# Nanobody variants against a DUF2605 domain-containing protein

The target is a DUF2605 domain-containing protein from Cyanobacteriota.

Target sequence: MPPDHPDNEADTQATLLAQVLSPLLDDFQYWFQRSLTLLEAGPLQGTSAEDQAKLLTRVQQAMAETQTAASLLAVTDGQVGVDPAQVMHWHALVAECWVVARRHRSLSS

Starting nanobody, numbered sequentially rather than by an antibody scheme: QLQLVESGGGLVQAGGSMRLSCAASRNIRHYAVGWHRQAPGKQRELVAKIGLGGIYYADSVKGRFTISRDNTKNTVYLQMNSLKVEDTAVYYCAAYDPLYGDLYWGQGTQVTVSS

Folding the sequences together gives this model.
Amino acid sequence: MPPDHPDNEADTQATLLAQVLSPLLDDFQYWFQRSLTLLEAGPLQGTSAEDQAKLLTRVQQAMAETQTAASLLAVTDGQVGVDPAQVMHWHALVAECWVVARRHRSLSS
Amino acid sequence: QLQLVESGGGLVQAGGSMRLSCAASRNIRHYAVGWHRQAPGKQRELVAKIGLGGIYYADSVKGRFTISRDNTKNTVYLQMNSLKVEDTAVYYCAAYDPLYGDLYWGQGTQVTVSS
């Protein structure tokens, strides 16, 4: 048995949350994919091979996490949300990838 | 290469309204897109920006200007209400790709506010 039927306010909140979360998860997947493309294209200037490999692994894991979250959000019509701490973690990882990408670009010029 | 084309500028009476459009040659959903303006003899200034987690307005335009985006048309708008003579400037659209820090500019559109 699923939990007790939530009241109309809870259903409305789940719907509004899904409307915010679905585009957010799409944006994370976009930025992680661009980052994977960069990390897999070859050695990055300004980042050690070891740190690049670690970052690649972390981005691969985050991509899988965001894909799973997006699938669950869609299948459950917004009844399954995402932990805000997890969203903050994904934000930090995207920002780290931007730093690495800009460093690489600036040193390759 | 990303191309930006501004339109919608022209002559308008003080107190009037005008909408600027910035059409992009490709999808810019994930870019930060801003409107800048440059009045004669002055430095270019950021007026409004949308993307990368928020919307920003310069103090001089808050409550009068609204920036918005239509991703299905790859277009960003600047709705300008309660226009003042000091809003007279060339308005430029700029798009910022945060991954590499690339900044793209349009050619600009003239806005002239007469009293």
């Amino acid at each position: 048995m699923p939990p007790d039927h939530p009241d109309n306010e809870a259903d409305t909140q789940a719907t509004l949350l899904a409307q915010v979360l679905s585009p957010l998860l799409d944006d994370f997947q976009y930025w992680f994919q661009r980052s994977l493309t960069l990390l897999e294209a070859g050695p990055l200037q300004g980042t050690s091979a070891e740190d690049q490999a670690k970052l690649l692994t972390r981005v691969q894991q985050a991509m899988a996490e965001t894909q799973t979250a997006a699938s669950l959000l869609a299948v459950t019509d917004g009844q399954v949300g995402v932990d805000p701490a997890q969203v903050m973690h994904w934000h930090a990882l995207v920002a780290e990838c931007w730093v690495v990408a800009r460093r690489h670009r600036s040193l390759s010029s | 290469q990303l191309q930006l084309v501004e339109s919608g500028g022209g002559l308008v009476q003080a107190g009037g309204s005008m909408r600027l459009s910035c059409a992009a040659s490709r999808n810019i959903r994930h870019y930060a897109v801003g409107w800048h303006r440059q009045a004669p003899g002055k430095q270019r200034e950021l007026v409004a920006k949308i993307g990368l987690g928020g919307i920003y307005y310069a103090d001089s335009v808050k409550g009068r200007f609204t920036i918005s985006r239509d991703n299905t048309k790859n277009t960003v708008y600047l709705q300008m209400n309660s226009l003042k003579v000091e809003d007279t400037a060339v308005y430029y659209c700029a798009a910022y790709d945060p991954l590499y820090g690339d900044l793209y500019w349009g050619q600009g559109t003239q806005v002239t506010v007469s009293s």

All structures and binding outcomes here are computed predictions, with no experiment behind them.

## 1. Leu99Ile

Consider Leu99Ile, which is predicted to worsen binding relative to the template, meaning the best design so far. In CDR3, Leu99 rests against target Arg34, Trp98 and Ala101. The isoleucine variant has no reliably modelled pose, so we can only suspect that branching next to the backbone fits poorly.

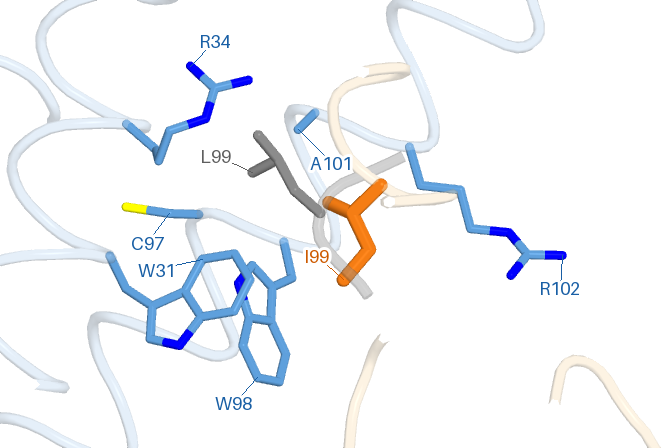
Leu99Ile, with the old side chain gray, the new one orange, and target residues including Arg34, Trp98 and Ala101 blue. In every panel, a dashed line is a polar contact in that particular model; only those that persist from model to model count as bonds in the text.

## 2. His30Arg

Assessed for binding, the His30Arg variant is predicted to hold the target less strongly than the template. His30, in CDR1, hydrogen-bonds to target Asp27 and lies against Tyr30 and Trp31. Arginine could in principle pair with the aspartate, but no dependable complex emerges. A compact ring may suit this spot better.

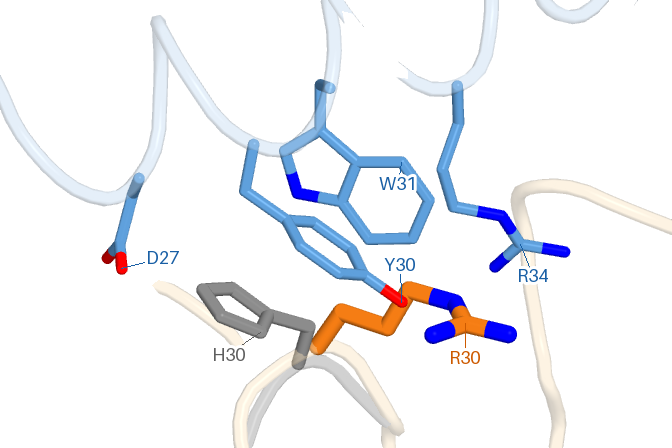
His30Arg overlaid on the template's pose, beside target Asp27, Tyr30 and Trp31.

## 3. Asp97Arg

For Asp97Arg, the computed effect on binding is unfavorable. Asp97 of CDR3 forms a salt bridge with target Arg34. The variant cannot be placed with confidence, plausibly because the mutation brings like charges together.

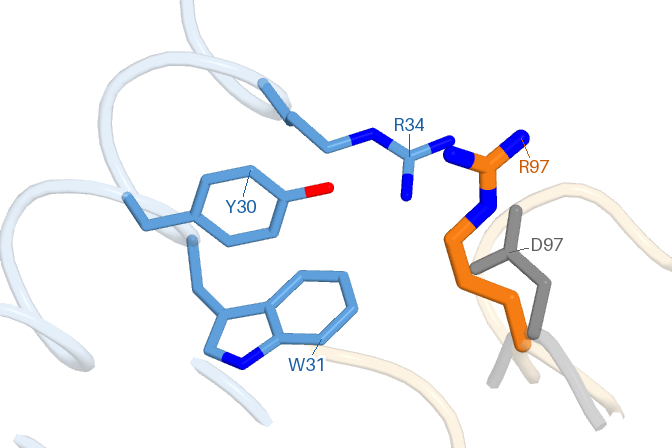
Asp97Arg overlaid on the template's pose, beside target Tyr30, Trp31 and Arg34.

## 4. Pro98Phe

The predicted affinity of Pro98Phe marks a decline from the template. Pro98 in CDR3 nestles against target Trp31 and Trp98, while its backbone hydrogen-bonds to target Arg102. Phenylalanine leaves the pose uncertain; it may be too bulky, or the loop may need proline's rigidity.

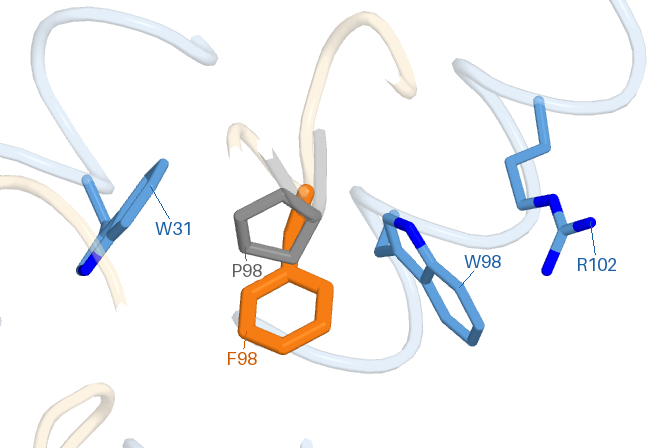
Pro98Phe with target Trp31, Trp98 and Arg102.

## 5. Asp97Gln

In the Asp97Gln variant, modelled binding is about as strong as in the template. Glutamine trades the salt bridge to target Arg34 for a hydrogen bond to Tyr30 and packing against Trp31. Nearby, hydrogen bonds from binder Tyr96 and Pro98 shift from target Arg102 to Arg105. A negative charge therefore seems optional here, though the template keeps Asp97.

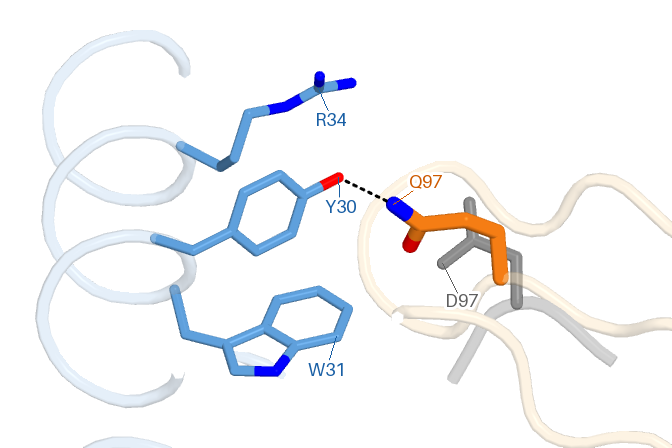
Asp97Gln with target Tyr30, Trp31 and Arg34.

## 6. Gly101Gln

With Gly101Gln in place, binding is expected to be weaker than for the template. Gly101 of CDR3 only grazes target Arg102, and the variant yields no trustworthy pose. Contacts do not explain the loss, although the loop may depend on glycine's backbone freedom.

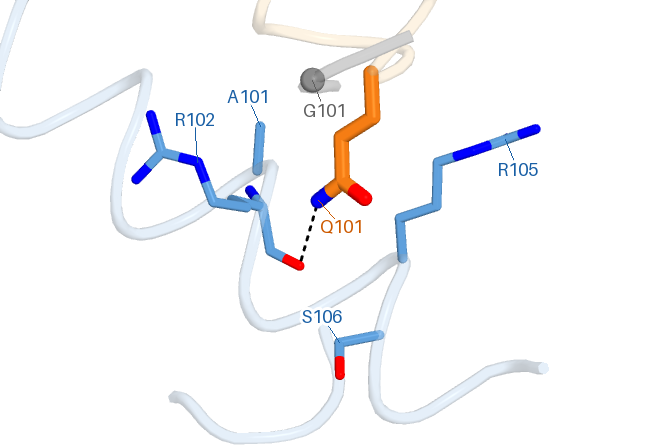
Gly101Gln near target Ala101, Arg102 and Arg105.

## 7. Tyr96Phe

Consider Tyr96Phe, which lowers predicted binding. Tyr96 in CDR3 hydrogen-bonds to target Arg102. Phenylalanine keeps the ring but lacks the hydroxyl, and the complex is no longer well defined, suggesting that the polar group matters in this template.

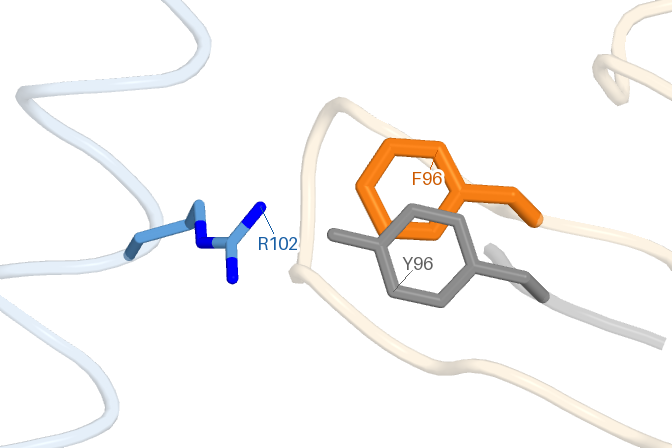
Tyr96Phe beside target Arg102.

## 8. Tyr100Thr

Assessed for binding, the Tyr100Thr variant is predicted to hold the target far more strongly than the template. Tyr100 of CDR3 leans on target Ala101 and Arg105, whereas threonine only brushes Arg34 and Arg105.

Its neighbors rearrange: binder Tyr96 and the Pro98 backbone switch their hydrogen bonds from target Arg102 to Arg105, and binder Leu99 reaches target Trp31. The same switch accompanies the neutral Asp97Gln, so it is unlikely to be the whole explanation. Perhaps removing the bulky ring lets the loop settle better. This variant becomes the template.

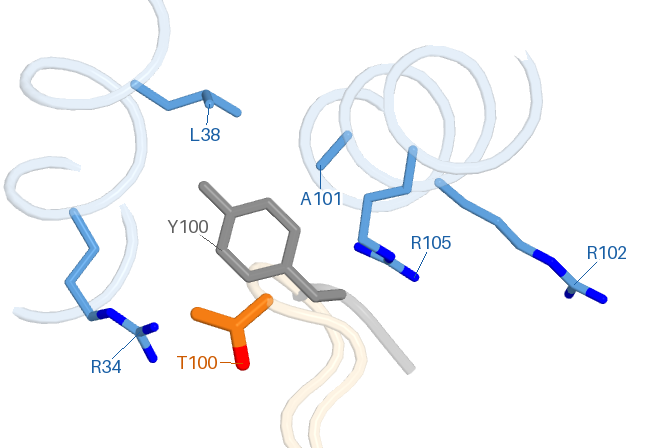
Tyr100Thr with target Arg34, Ala101 and Arg105.

## 9. Gly51Val

For Gly51Val, the computed effect on binding is favorable. Gly51 in CDR2 makes no lasting contact, while valine meets target Trp98. Binder Leu52 also moves onto target Phe28, His91 and Val94, although it loses target Trp31, as do binder His30 and Leu99. The new hydrophobic burial probably outweighs those losses, and Val51 is carried forward.

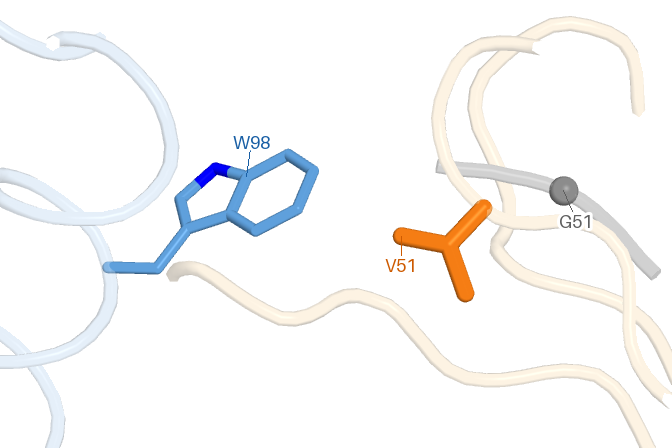
Gly51Val beside target Trp98.

## 10. Leu52Gly

The predicted affinity of Leu52Gly falls below that of the template. Leu52 of CDR2 covers target Phe28, His91, Val94 and Trp98, and glycine maintains none of these contacts. Binder His30 and Leu99 regain target Trp31, but that apparently cannot make up for uncovering a largely nonpolar patch.

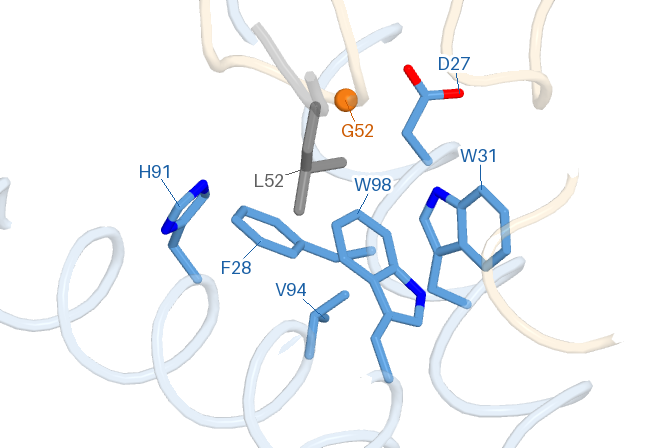
Leu52Gly with target Phe28, His91, Val94 and Trp98.

## 11. His30Trp

In the His30Trp variant, modelled binding is far weaker than in the template. Histidine hydrogen-bonds to target Asp27 and touches Tyr30. Tryptophan spreads across target Tyr30, Trp31 and Arg34 but forfeits the hydrogen bond. Elsewhere, binder Leu52 loses target Phe28 and binder Leu99 loses target Ala101. The large ring may thus gain local contact at the expense of the other loops.

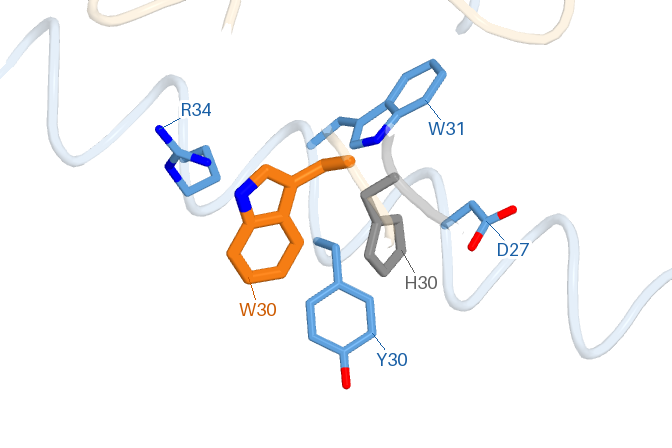
His30Trp with target Asp27, Tyr30, Trp31 and Arg34.

## 12. Leu99Trp

With Leu99Trp in place, binding is expected to be stronger than for the template. Tryptophan retains leucine's contacts with target Arg34 and Ala101 and extends to Trp31, Ser35 and Leu38. Binder Leu52 also picks up target Leu24 and Asp27.

The price is binder Asp97's salt bridge and CDR3's backbone hydrogen bonds to target Arg105. A broad indole ring spanning these helical surfaces appears to be worth more, and Trp99 joins the template.

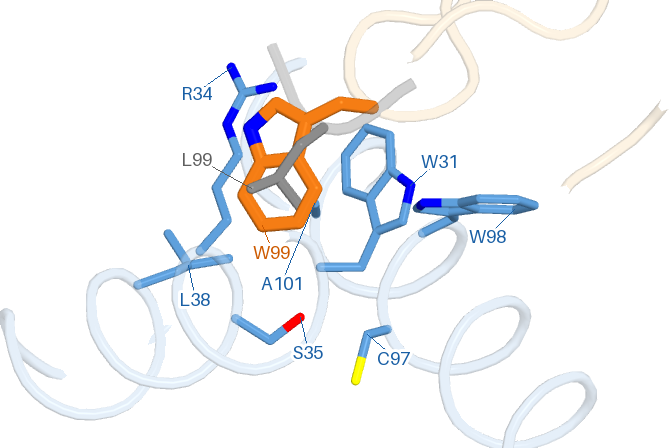
Leu99Trp with target Trp31, Arg34, Ser35, Leu38 and Ala101.

## 13. Leu52Val

Consider Leu52Val, which is predicted to worsen binding greatly. Valine keeps target Phe28 and Trp98, adding Trp31 and a backbone hydrogen bond to His91, but it no longer reaches Leu24, Asp27 or Val94. Binder Val51 also comes away from target Trp98. Hydrophobicity alone seems insufficient; leucine's length and shape probably matter too.

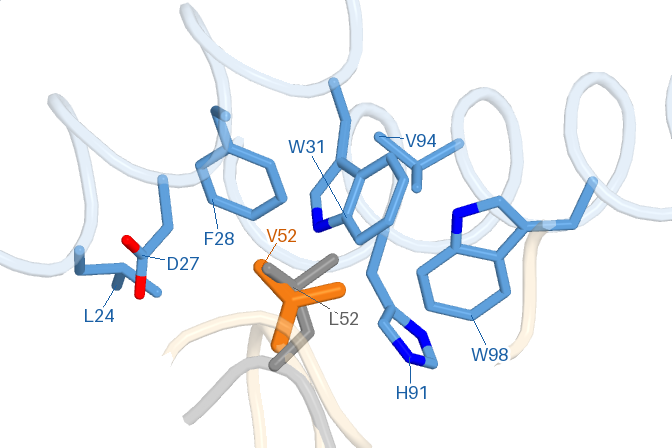
Leu52Val with target Leu24, Phe28, His91, Val94 and Trp98.

## 14. Gly53Ser

Assessed for binding, the Gly53Ser variant is predicted to hold the target about as strongly as the template. Gly53 in CDR2 scarcely reaches target Leu24. Serine sits against it and hydrogen-bonds to target His91, but binder Leu52 loses target Leu24 and Asp27. The changes may cancel, and Gly53 stays.

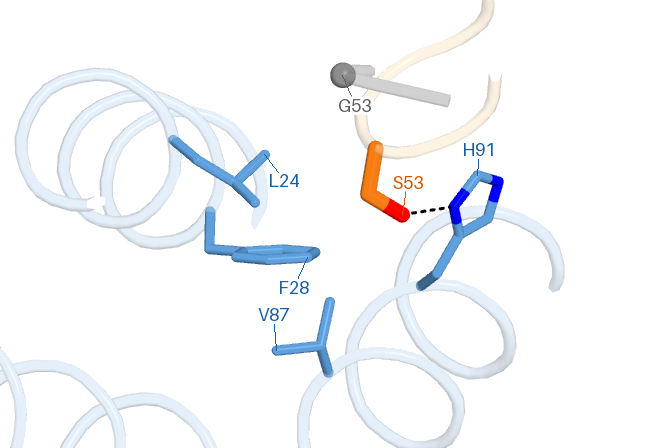
Gly53Ser near target Leu24 and His91.

## 15. Trp99Met

For Trp99Met, the computed effect on binding is unfavorable. Methionine preserves contact with target Trp31, Arg34 and Ser35 but gives up Leu38 and Ala101. Binder Asp97's salt bridge and the backbone hydrogen bonds to target Arg105 return, so this result again suggests that broad packing counts for more here than those polar links.

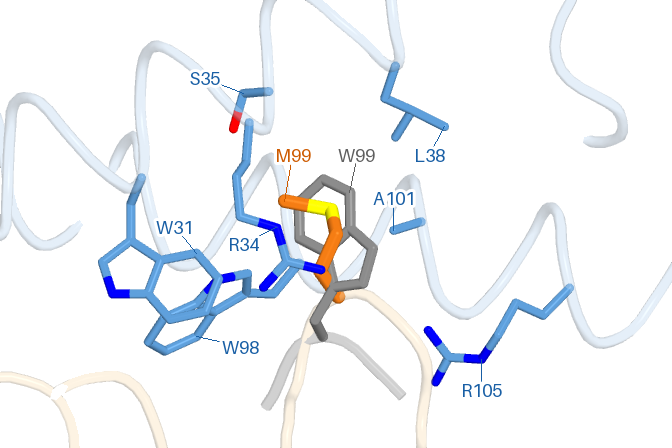
Trp99Met with target Trp31, Arg34, Leu38, Ala101 and Arg105.

## 16. Asp102Tyr

The predicted affinity of Asp102Tyr shows no real departure from the template. Asp102 of CDR3, salt-bridged to target Arg105 in the starting design, now makes only glancing contact with it. Tyrosine hydrogen-bonds to that arginine, but such a peripheral bond may add little in competition with water. Asp102 is retained.

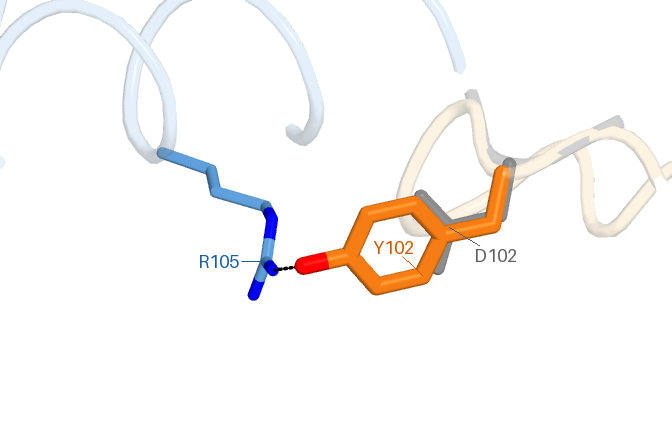
Asp102Tyr beside target Arg105.

## 17. Trp99Ser

In the Trp99Ser variant, modelled binding is far weaker than in the template. Serine touches target Trp31 and hydrogen-bonds to Arg34, but loses Ser35, Leu38 and Ala101. Binder Thr100 and Asp102 gain polar links to target Arg105, which apparently cannot replace the surface that tryptophan buries.

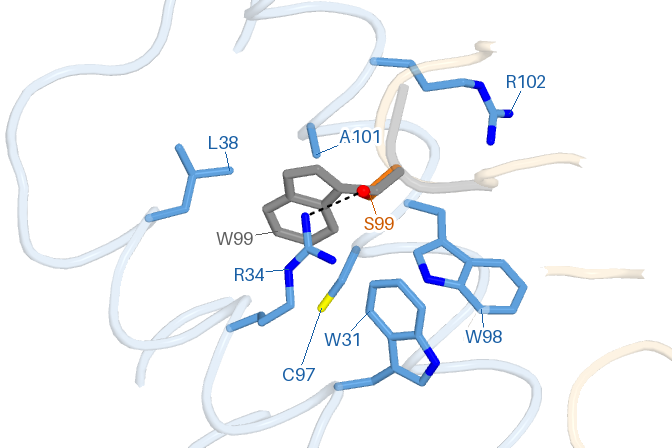
Trp99Ser with target Trp31, Arg34, Leu38 and Ala101.

## The best design and what the target wants

The best design combines Gly51Val, Leu99Trp and Tyr100Thr. Its interface is confidently modelled, and it is predicted to bind far better than the starting nanobody.

Final sequence: QLQLVESGGGLVQAGGSMRLSCAASRNIRHYAVGWHRQAPGKQRELVAKIVLGGIYYADSVKGRFTISRDNTKNTVYLQMNSLKVEDTAVYYCAAYDPWTGDLYWGQGTQVTVSS

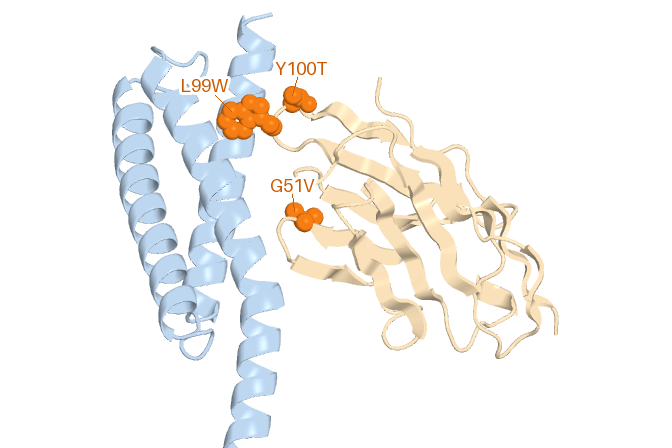
The final complex, with the target pale blue, the binder pale orange and the side chains changed from the start as orange spheres.

The predictions favor well-fitted hydrophobic packing on the target's helices around Trp31 and Trp98. In CDR2, that means valine at 51 against target Trp98, and leucine at 52 reaching across target Leu24, Phe28, His91 and Val94. In CDR3, it means proline at 98 against the target tryptophans, a broad aromatic at 99 extending to target Leu38 and Ala101, and the smaller threonine rather than tyrosine at 100. In CDR1, Arg29, which is never varied, pairs with target Asp27, while a compact histidine at 30 lies against target Tyr30 and Trp31.

In the templates where they are tried, the predictions disfavor shortening binder residue 52, placing isoleucine, methionine or serine at 99, enlarging 30, 98 or 101, putting a positive charge at 97, and removing the Tyr96 hydroxyl. New hydrogen bonds from 53, 97 or 102 bring no clear predicted gain, so the shape and coverage of the central side chains appear to matter most.